Q: The target is a DUF3802 domain-containing protein from Colwelliaceae: MKSLLKSIQYDMLDFIEGEDEGDADYTSEDVKLCITSLLEFMSSMASEAQTLESSKEHVKTVVLSLNSLNHQCGDCLIETDQREDICEFIKKVMSAANVVFSGDITEEWREW

The starting binder is an antibody Fv, numbered sequentially along each chain: VH: QVQLVQSGAEVKKPGASVKVSCKAFGYISKISAAHWVRQAPGQGLEWVGWIIIVFDVTYYAQKFQGRVTMTRDTSISTAYMELSRLRSDDTAVYYCARPDPPNPFSWIWGQGTMVTVSS VL: DIQMTQSPSSVSASVGDRVTIACRASESVSNKLNWYQQRPGKAPQLLIYAASNLQSGVPSRFSGSGSGTDFTLTINSLQPEDFATYYCQQLGSLPLTFGGGTKLEIK

Predicted starting complex, target first:
Amino acid sequence: MKSLLKSIQYDMLDFIEGEDEGDADYTSEDVKLCITSLLEFMSSMASEAQTLESSKEHVKTVVLSLNSLNHQCGDCLIETDQREDICEFIKKVMSAANVVFSGDITEEWREW
Amino acid sequence: QVQLVQSGAEVKKPGASVKVSCKAFGYISKISAAHWVRQAPGQGLEWVGWIIIVFDVTYYAQKFQGRVTMTRDTSISTAYMELSRLRSDDTAVYYCARPDPPNPFSWIWGQGTMVTVSS
Amino acid sequence: DIQMTQSPSSVSASVGDRVTIACRASESVSNKLNWYQQRPGKAPQLLIYAASNLQSGVPSRFSGSGSGTDFTLTINSLQPEDFATYYCQQLGSLPLTFGGGTKLEIK
Repeated sequence: MKSLLKSIQYDMLDFIEGEDEGDADYTSEDVKLCITSLLEFMSSMASEAQTLESSKEHVKTVVLSLNSLNHQCGDCLIETDQREDICEFIKKVMSAANVVFSGDITEEWREW
Repeated sequence: QVQLVQSGAEVKKPGASVKVSCKAFGYISKISAAHWVRQAPGQGLEWVGWIIIVFDVTYYAQKFQGRVTMTRDTSISTAYMELSRLRSDDTAVYYCARPDPPNPFSWIWGQGTMVTVSS
Repeated sequence: DIQMTQSPSSVSASVGDRVTIACRASESVSNKLNWYQQRPGKAPQLLIYAASNLQSGVPSRFSGSGSGTDFTLTINSLQPEDFATYYCQQLGSLPLTFGGGTKLEIK
């Protein structure tokens, strides 16, 4: 989990560092908001025994937050590698909470 | 039924570090967070941060960034908070708290650890 | 960070009175707001969770209301054991933050 969060964060930050100042479509604060949203999801899942239904509400919340954040960033914050890592992060949190599901639980709401 | 027992009171000089422990007795979900909250004498409650025990993932309030480190030892069911470069306004009772299932908003609190920073 | 503004900072009241304590968030926290009671030398104890839900074992004279940014704790018919300090806490966004507290004193 820690390494997965770092991977997401560093890949987004590396893109900023490769751009001229002022040319990036998003900032380090946007990256911080993304990581914070994932941490808030983890915290929500850690606070009670979860059912599939309660877990879906938490997944919906974080996915909608990331939709909004990515849109504010011109749809450039979350790219293929980050999408894969974020979806894996969500899946690992669900598994740690002992929630059984099939397929991509994020697909219903995910725009990225 | 779950109980959190914290380490004893500490007296420190400015510039030192303190490490407070919080041992859990009874069952707590492995994914649960351990929160740290402090309260200076006669003052309000201040959230310091949390650690998600199973993942060793932390979040610290901005005021404590760079001075606080939260860790755990899952083999003895213990969470730790270390605060470095202490100053007199760090004098407070430090509480650990953890969610108490089935109510996700209810926390079980430790008894508190008084940390006094004086010259 | 979401600032929680709690008012009043203190209130003096008599047994049997009705007391209302307000808490305002600088940004919406939805219903993710707790109320705590704290006696001197003790850890806080949960009264109300998710803005309006009474914690198990808490007397029904306590109630919470509100959503978004404006929240209220009401204590009907104060009892001697209710003289304590009360805190709100938001759990909607990291970092978690508390209100400044309301000290309820006997008149």

Where do they meet?

A: On a mostly helical surface. Heavy-chain CDR-H2 covers target M1, L5, L39 and M42 and forms a salt bridge with target K2. CDR-H1 lies against target A46 and A96, CDR-H3 against target S47 and E48, and light-chain CDR-L3 against target L39 and E40. All structures and binding effects here are computed, and only experiments could confirm them.

Q: With heavy-chain S32->E, does the binder become less sticky?

A: Yes, it is predicted to be far less sticky. The serine only grazes target A46, and the variant has no reliable modelled placement. A longer, charged side chain may fit poorly beside that nonpolar residue.

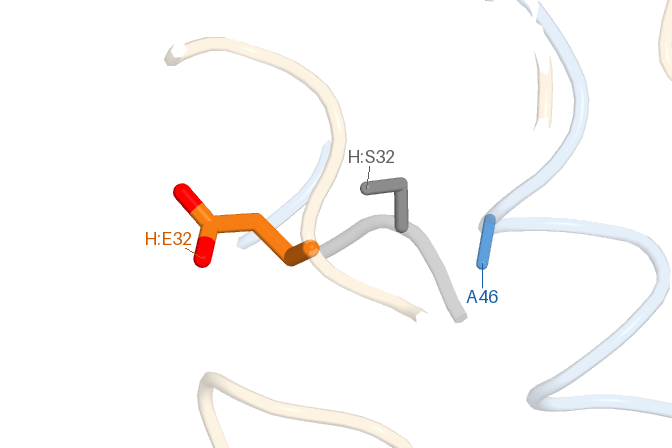
Heavy-chain S32->E is overlaid on the baseline pose, with the old side chain gray, the new one orange and target A46 blue. Throughout, dashed lines are the polar contacts of just the one model drawn; the text goes by what most predictions agree on, which may be fewer bonds.

Q: Are heavy-chain S32->Y, W50->N and P104->N together likely to strengthen binding?

A: No, they are expected to weaken it greatly. In the baseline, heavy-chain S32 borders target A46, W50 rests on target L39 and S43, and P104 meets target E48. The variant's contacts are uncertain. Losing the broad tryptophan ring could be costly, but no single substitution can be blamed.

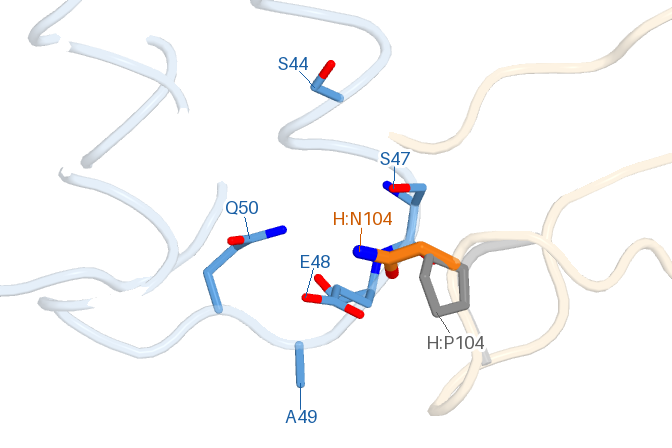
Heavy-chain P104->N is overlaid on the baseline pose near target S47, E48 and A49.

Q: Could light-chain L94->V give the binder a tighter hold?

A: No, the predicted hold is much looser. The leucine lies against target L39 and E40, and its backbone hydrogen-bonds to E40. No dependable pose emerges with valine, which is also hydrophobic but perhaps too short to fill that space.

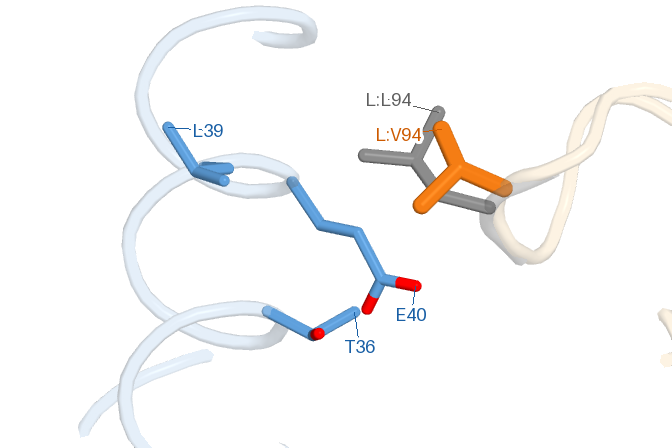
Light-chain L94->V is overlaid on the baseline pose near target T36, L39 and E40.

Q: Does the variant with heavy-chain Y59->F, P99->S and P102->N show enhanced affinity?

A: Yes, computed affinity is greatly enhanced, and this becomes the baseline. Heavy-chain F59 keeps the tyrosine's contact with target L39. Heavy-chain S99 still meets target S47 and adds a hydrogen bond to the backbone of target A46, while heavy-chain N102 gives up a faint contact with target E48. Removing prolines may also relax the loop, but the credit cannot be divided.

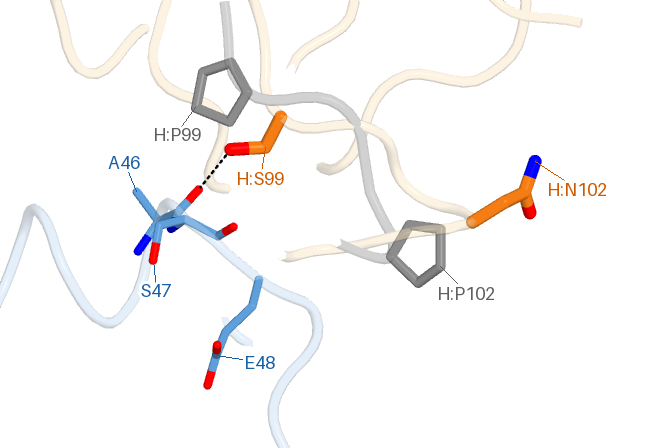
Heavy-chain P99->S and P102->N appear with target A46, S47 and E48.

Q: With heavy-chain F55->M and F105->Y plus light-chain S93->R, does the binder become less sticky?

A: Yes, less sticky in the prediction. Heavy-chain F55 spans target M1, M42, V93 and A96, whereas methionine misses A96. Either ring at heavy-chain 105 only skims target E48. Light-chain R93 turns a marginal contact with target E40 into a salt bridge, which apparently cannot offset the other changes.

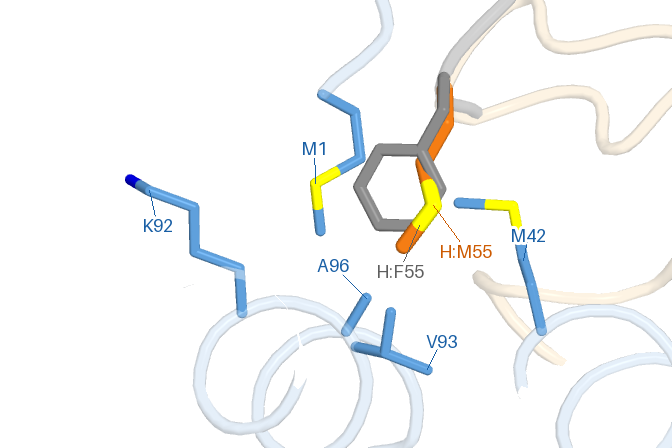
Heavy-chain F55->M appears with target M1, M42, V93 and A96.

Q: Is heavy-chain I31->M likely to strengthen binding?

A: Yes, stronger binding is predicted, and the substitution is carried forward. Both side chains contact target M45, A46, A96 and A97, but methionine trades target V93 for M42. Its flexible, unbranched chain may follow this hydrophobic surface more closely.

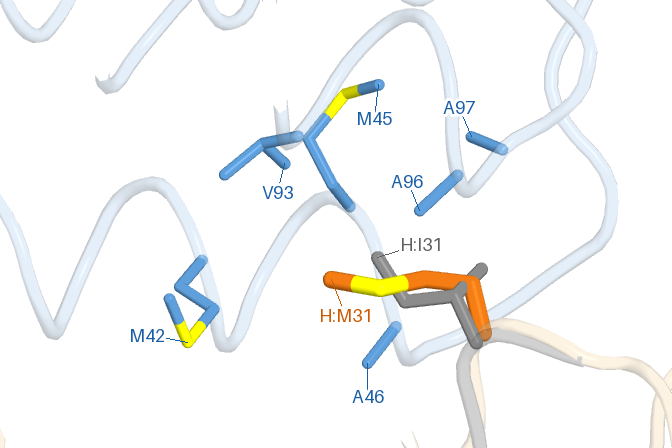
Heavy-chain I31->M is shown among target M42, M45, A46, V93, A96 and A97.

Q: Could heavy-chain A33->I tighten the hold?

A: No, the modelled hold is far looser. Alanine hardly reaches target A46, while isoleucine presses against target S43 and A46. However, heavy-chain W50 loses a hydrogen bond to target S43, and heavy-chain M31 and V57 lose target M42 and M1, respectively. The added bulk may unsettle its neighbours in this baseline.

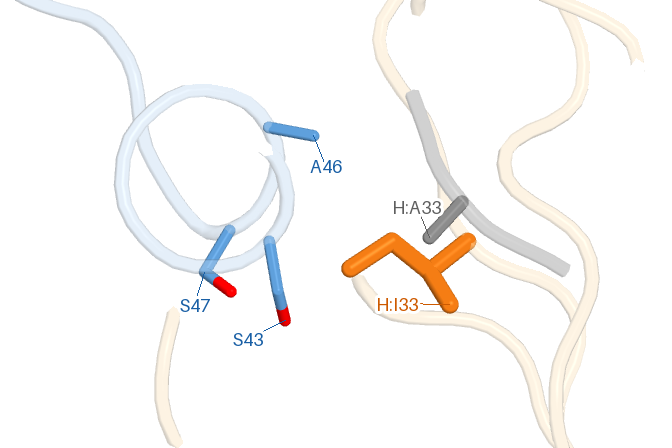
Heavy-chain A33->I appears with target S43, A46 and S47.

Q: Does combining heavy-chain A33->I, S99->P and N102->D enhance affinity over the baseline?

A: No, predicted affinity is comparable, so the baseline stays. Isoleucine again reaches target S43 and A46. Proline keeps the contact with target S47 but loses serine's hydrogen bond, and neither residue at heavy-chain 102 steadily engages the target. The accompanying substitutions seem to make isoleucine tolerable.

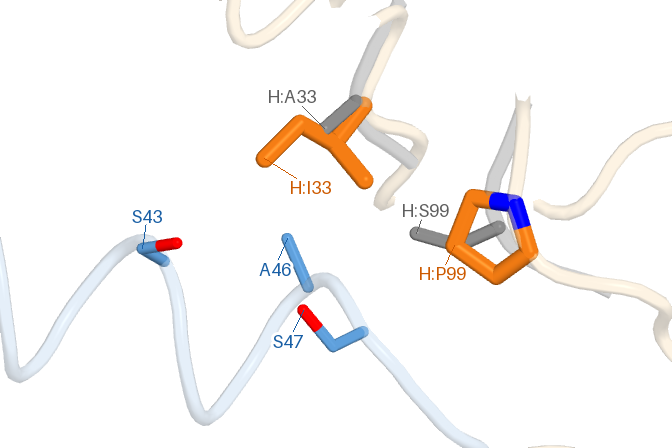
Heavy-chain S99->P and A33->I appear with target S43, A46 and S47.

Q: With heavy-chain A33->I, F59->Y and S99->P, does the binder become less sticky?

A: No, it is computed to be about equally sticky, and the baseline stands. Heavy-chain I33 and P99 make the contacts just described, and either ring at heavy-chain 59 covers target L39. Both variants that tolerate the isoleucine share the proline, suggesting that these residues suit each other.

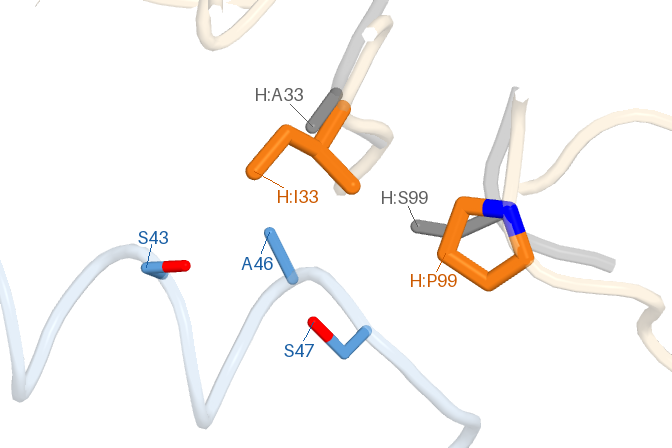
Heavy-chain S99->P and A33->I are drawn beside target S43, A46 and S47.

Q: Are heavy-chain A33->I, S99->P and F105->N likely to strengthen binding?

A: Yes, binding is predicted to strengthen, making this the baseline. Isoleucine adds packing against target S43 and A46, proline retains target S47 without the hydrogen bond, and heavy-chain P104 gains target E48. Heavy-chain F105 only brushes target S47 and E48, and asparagine makes no lasting contact. Comparison with the previous two variants suggests that asparagine helps, though the contacts do not show why.

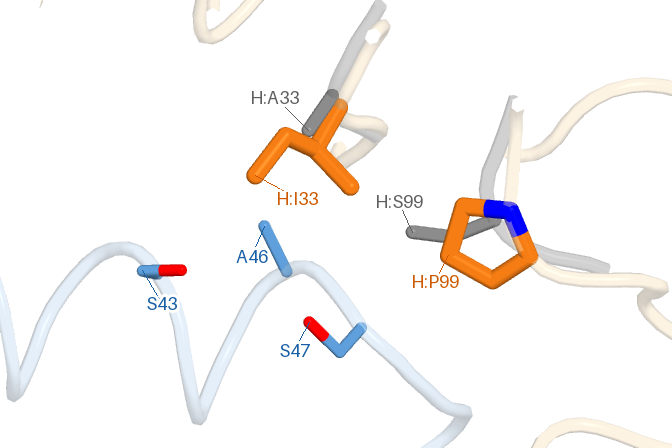
Heavy-chain S99->P and A33->I are shown near target S43, A46 and S47.

Q: Could heavy-chain S32->V, W50->Y and V57->E give a tighter hold?

A: No, a much looser hold is expected, with no trustworthy pose. In the baseline, serine skirts target A46, tryptophan covers target L39 and S43, and valine sits among target M1, L5 and M42. Burying glutamate in that oily patch is plausibly costly, although the other substitutions may contribute.

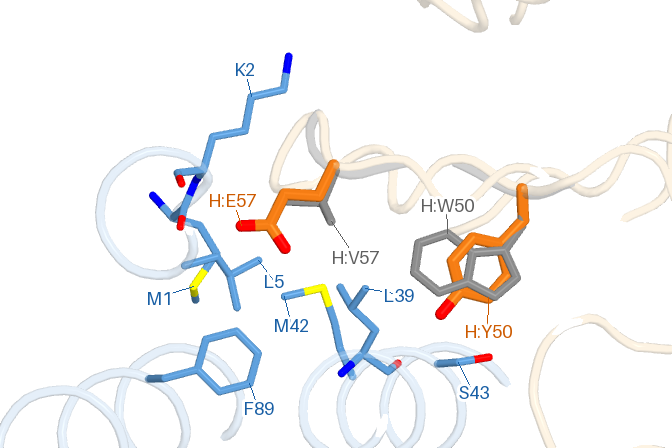
Heavy-chain V57->E and W50->Y are overlaid on the baseline pose near target M1, L5, L39, M42 and S43.

Q: Does the heavy-chain F55->I variant show enhanced affinity?

A: No, computed affinity is sharply diminished. Isoleucine keeps target M1 and M42 but loses V93 and A96. The binder shifts, and heavy-chain D56 loses its salt bridge, backbone hydrogen bond and packing with target K2. The ring may therefore brace this part of the loop.

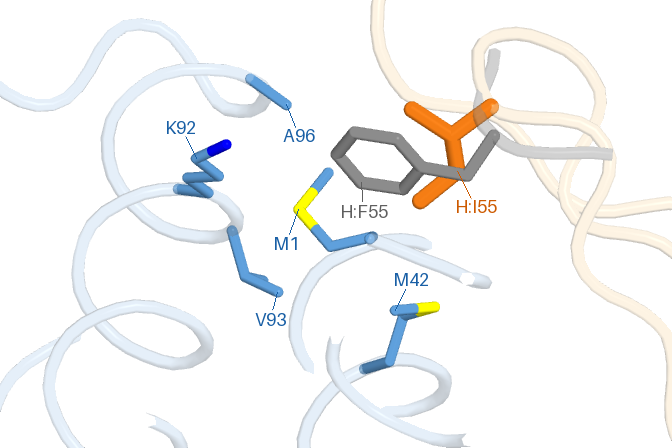
Heavy-chain F55->I appears with target M1, M42, V93 and A96.

Q: With light-chain G92->S, does the binder become less sticky?

A: No, predicted stickiness is about equal, and glycine stays. Both residues only graze target E40, so the added hydroxyl seems to have little to do.

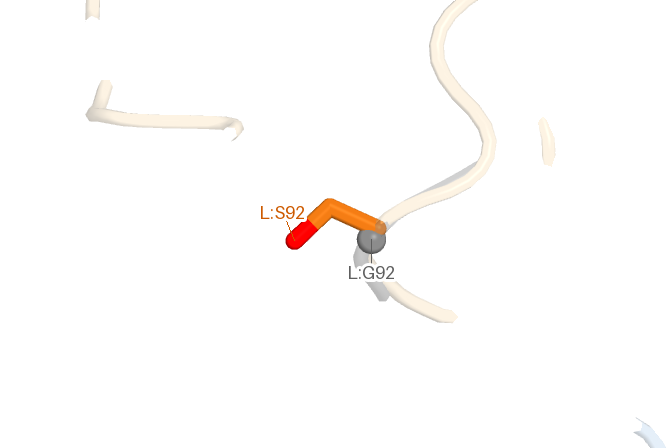
Light-chain G92->S is shown with no target residue close enough to draw.

Q: Is heavy-chain F55->L likely to strengthen binding?

A: No, it is predicted to weaken it. Leucine retains target M1, M42 and A96 but misses V93, which heavy-chain M31 picks up. Heavy-chain V57 also loses target L5. Leucine preserves more of the ring's reach than isoleucine does, which may explain the milder loss.

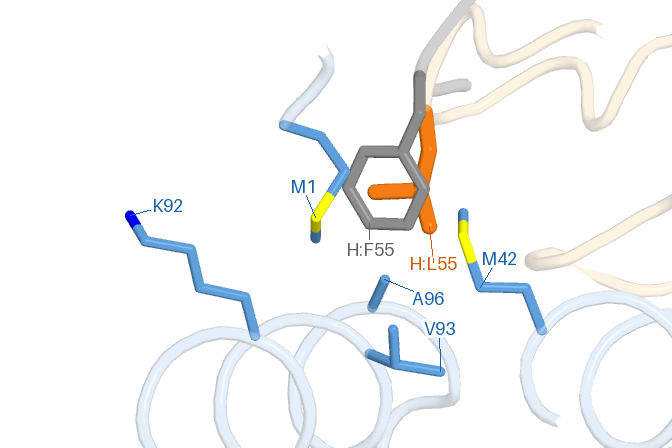
Heavy-chain F55->L appears with target M1, M42, V93 and A96.

Q: Could heavy-chain F59->N and P99->L with light-chain S93->T tighten the hold?

A: No, the computed hold is far looser. Like the residues they replace, asparagine meets target L39, leucine meets target S47 and threonine skims target E40. Packing against target K2 passes from heavy-chain D56 to V57. These contacts explain little, though losing the aromatic ring or the proline's rigidity may matter.

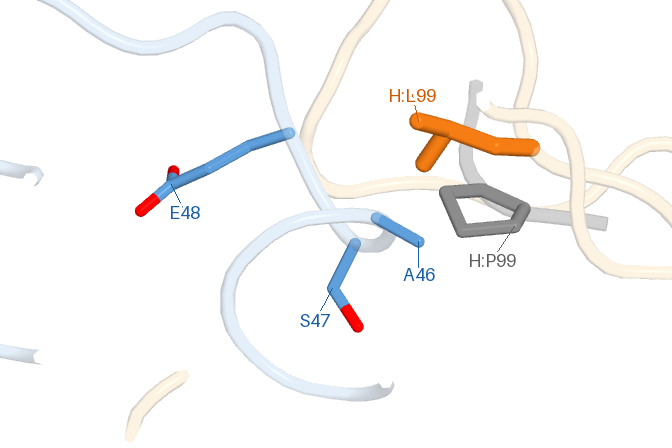
Heavy-chain P99->L appears with target A46, S47 and E48.

Q: Which design is best overall?

A: The one carrying heavy-chain I31->M, A33->I, Y59->F, P102->N and F105->N, predicted to bind far better than the start: VH: QVQLVQSGAEVKKPGASVKVSCKAFGYISKMSIAHWVRQAPGQGLEWVGWIIIVFDVTFYAQKFQGRVTMTRDTSISTAYMELSRLRSDDTAVYYCARPDPNNPNSWIWGQGTMVTVSS VL: DIQMTQSPSSVSASVGDRVTIACRASESVSNKLNWYQQRPGKAPQLLIYAASNLQSGVPSRFSGSGSGTDFTLTINSLQPEDFATYYCQQLGSLPLTFGGGTKLEIK

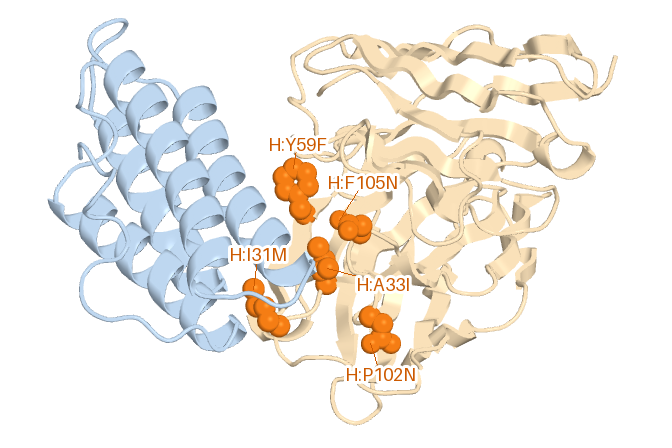
The whole complex shows the target in pale blue and the binder in pale orange, with side chains that differ from the start as orange spheres.

Q: What does this target want from a binder?

A: The predictions favor closely fitted hydrophobic side chains across its helices. On the heavy chain, that means phenylalanine at 55 spanning target M1, M42, V93 and A96, methionine at 31 over target M45 and A46, aromatics at 50 and 59 against target L39, and aliphatic residues at 52 and 57 against target M42. Heavy-chain I33 is favored in company with P99 and N105.

At the edges, the preferred model pairs acidic heavy-chain D56 with target K2, rests heavy-chain P104 on target E48, and sets light-chain L94 against target L39 and E40.

The predictions discourage aliphatic replacements for heavy-chain F55, glutamate at heavy-chain 32, heavy-chain I33 alongside S99, and valine at light-chain 94. More polar residues at heavy-chain 50 and 57, or asparagine at 59, also look risky, though that evidence comes only from combined substitutions.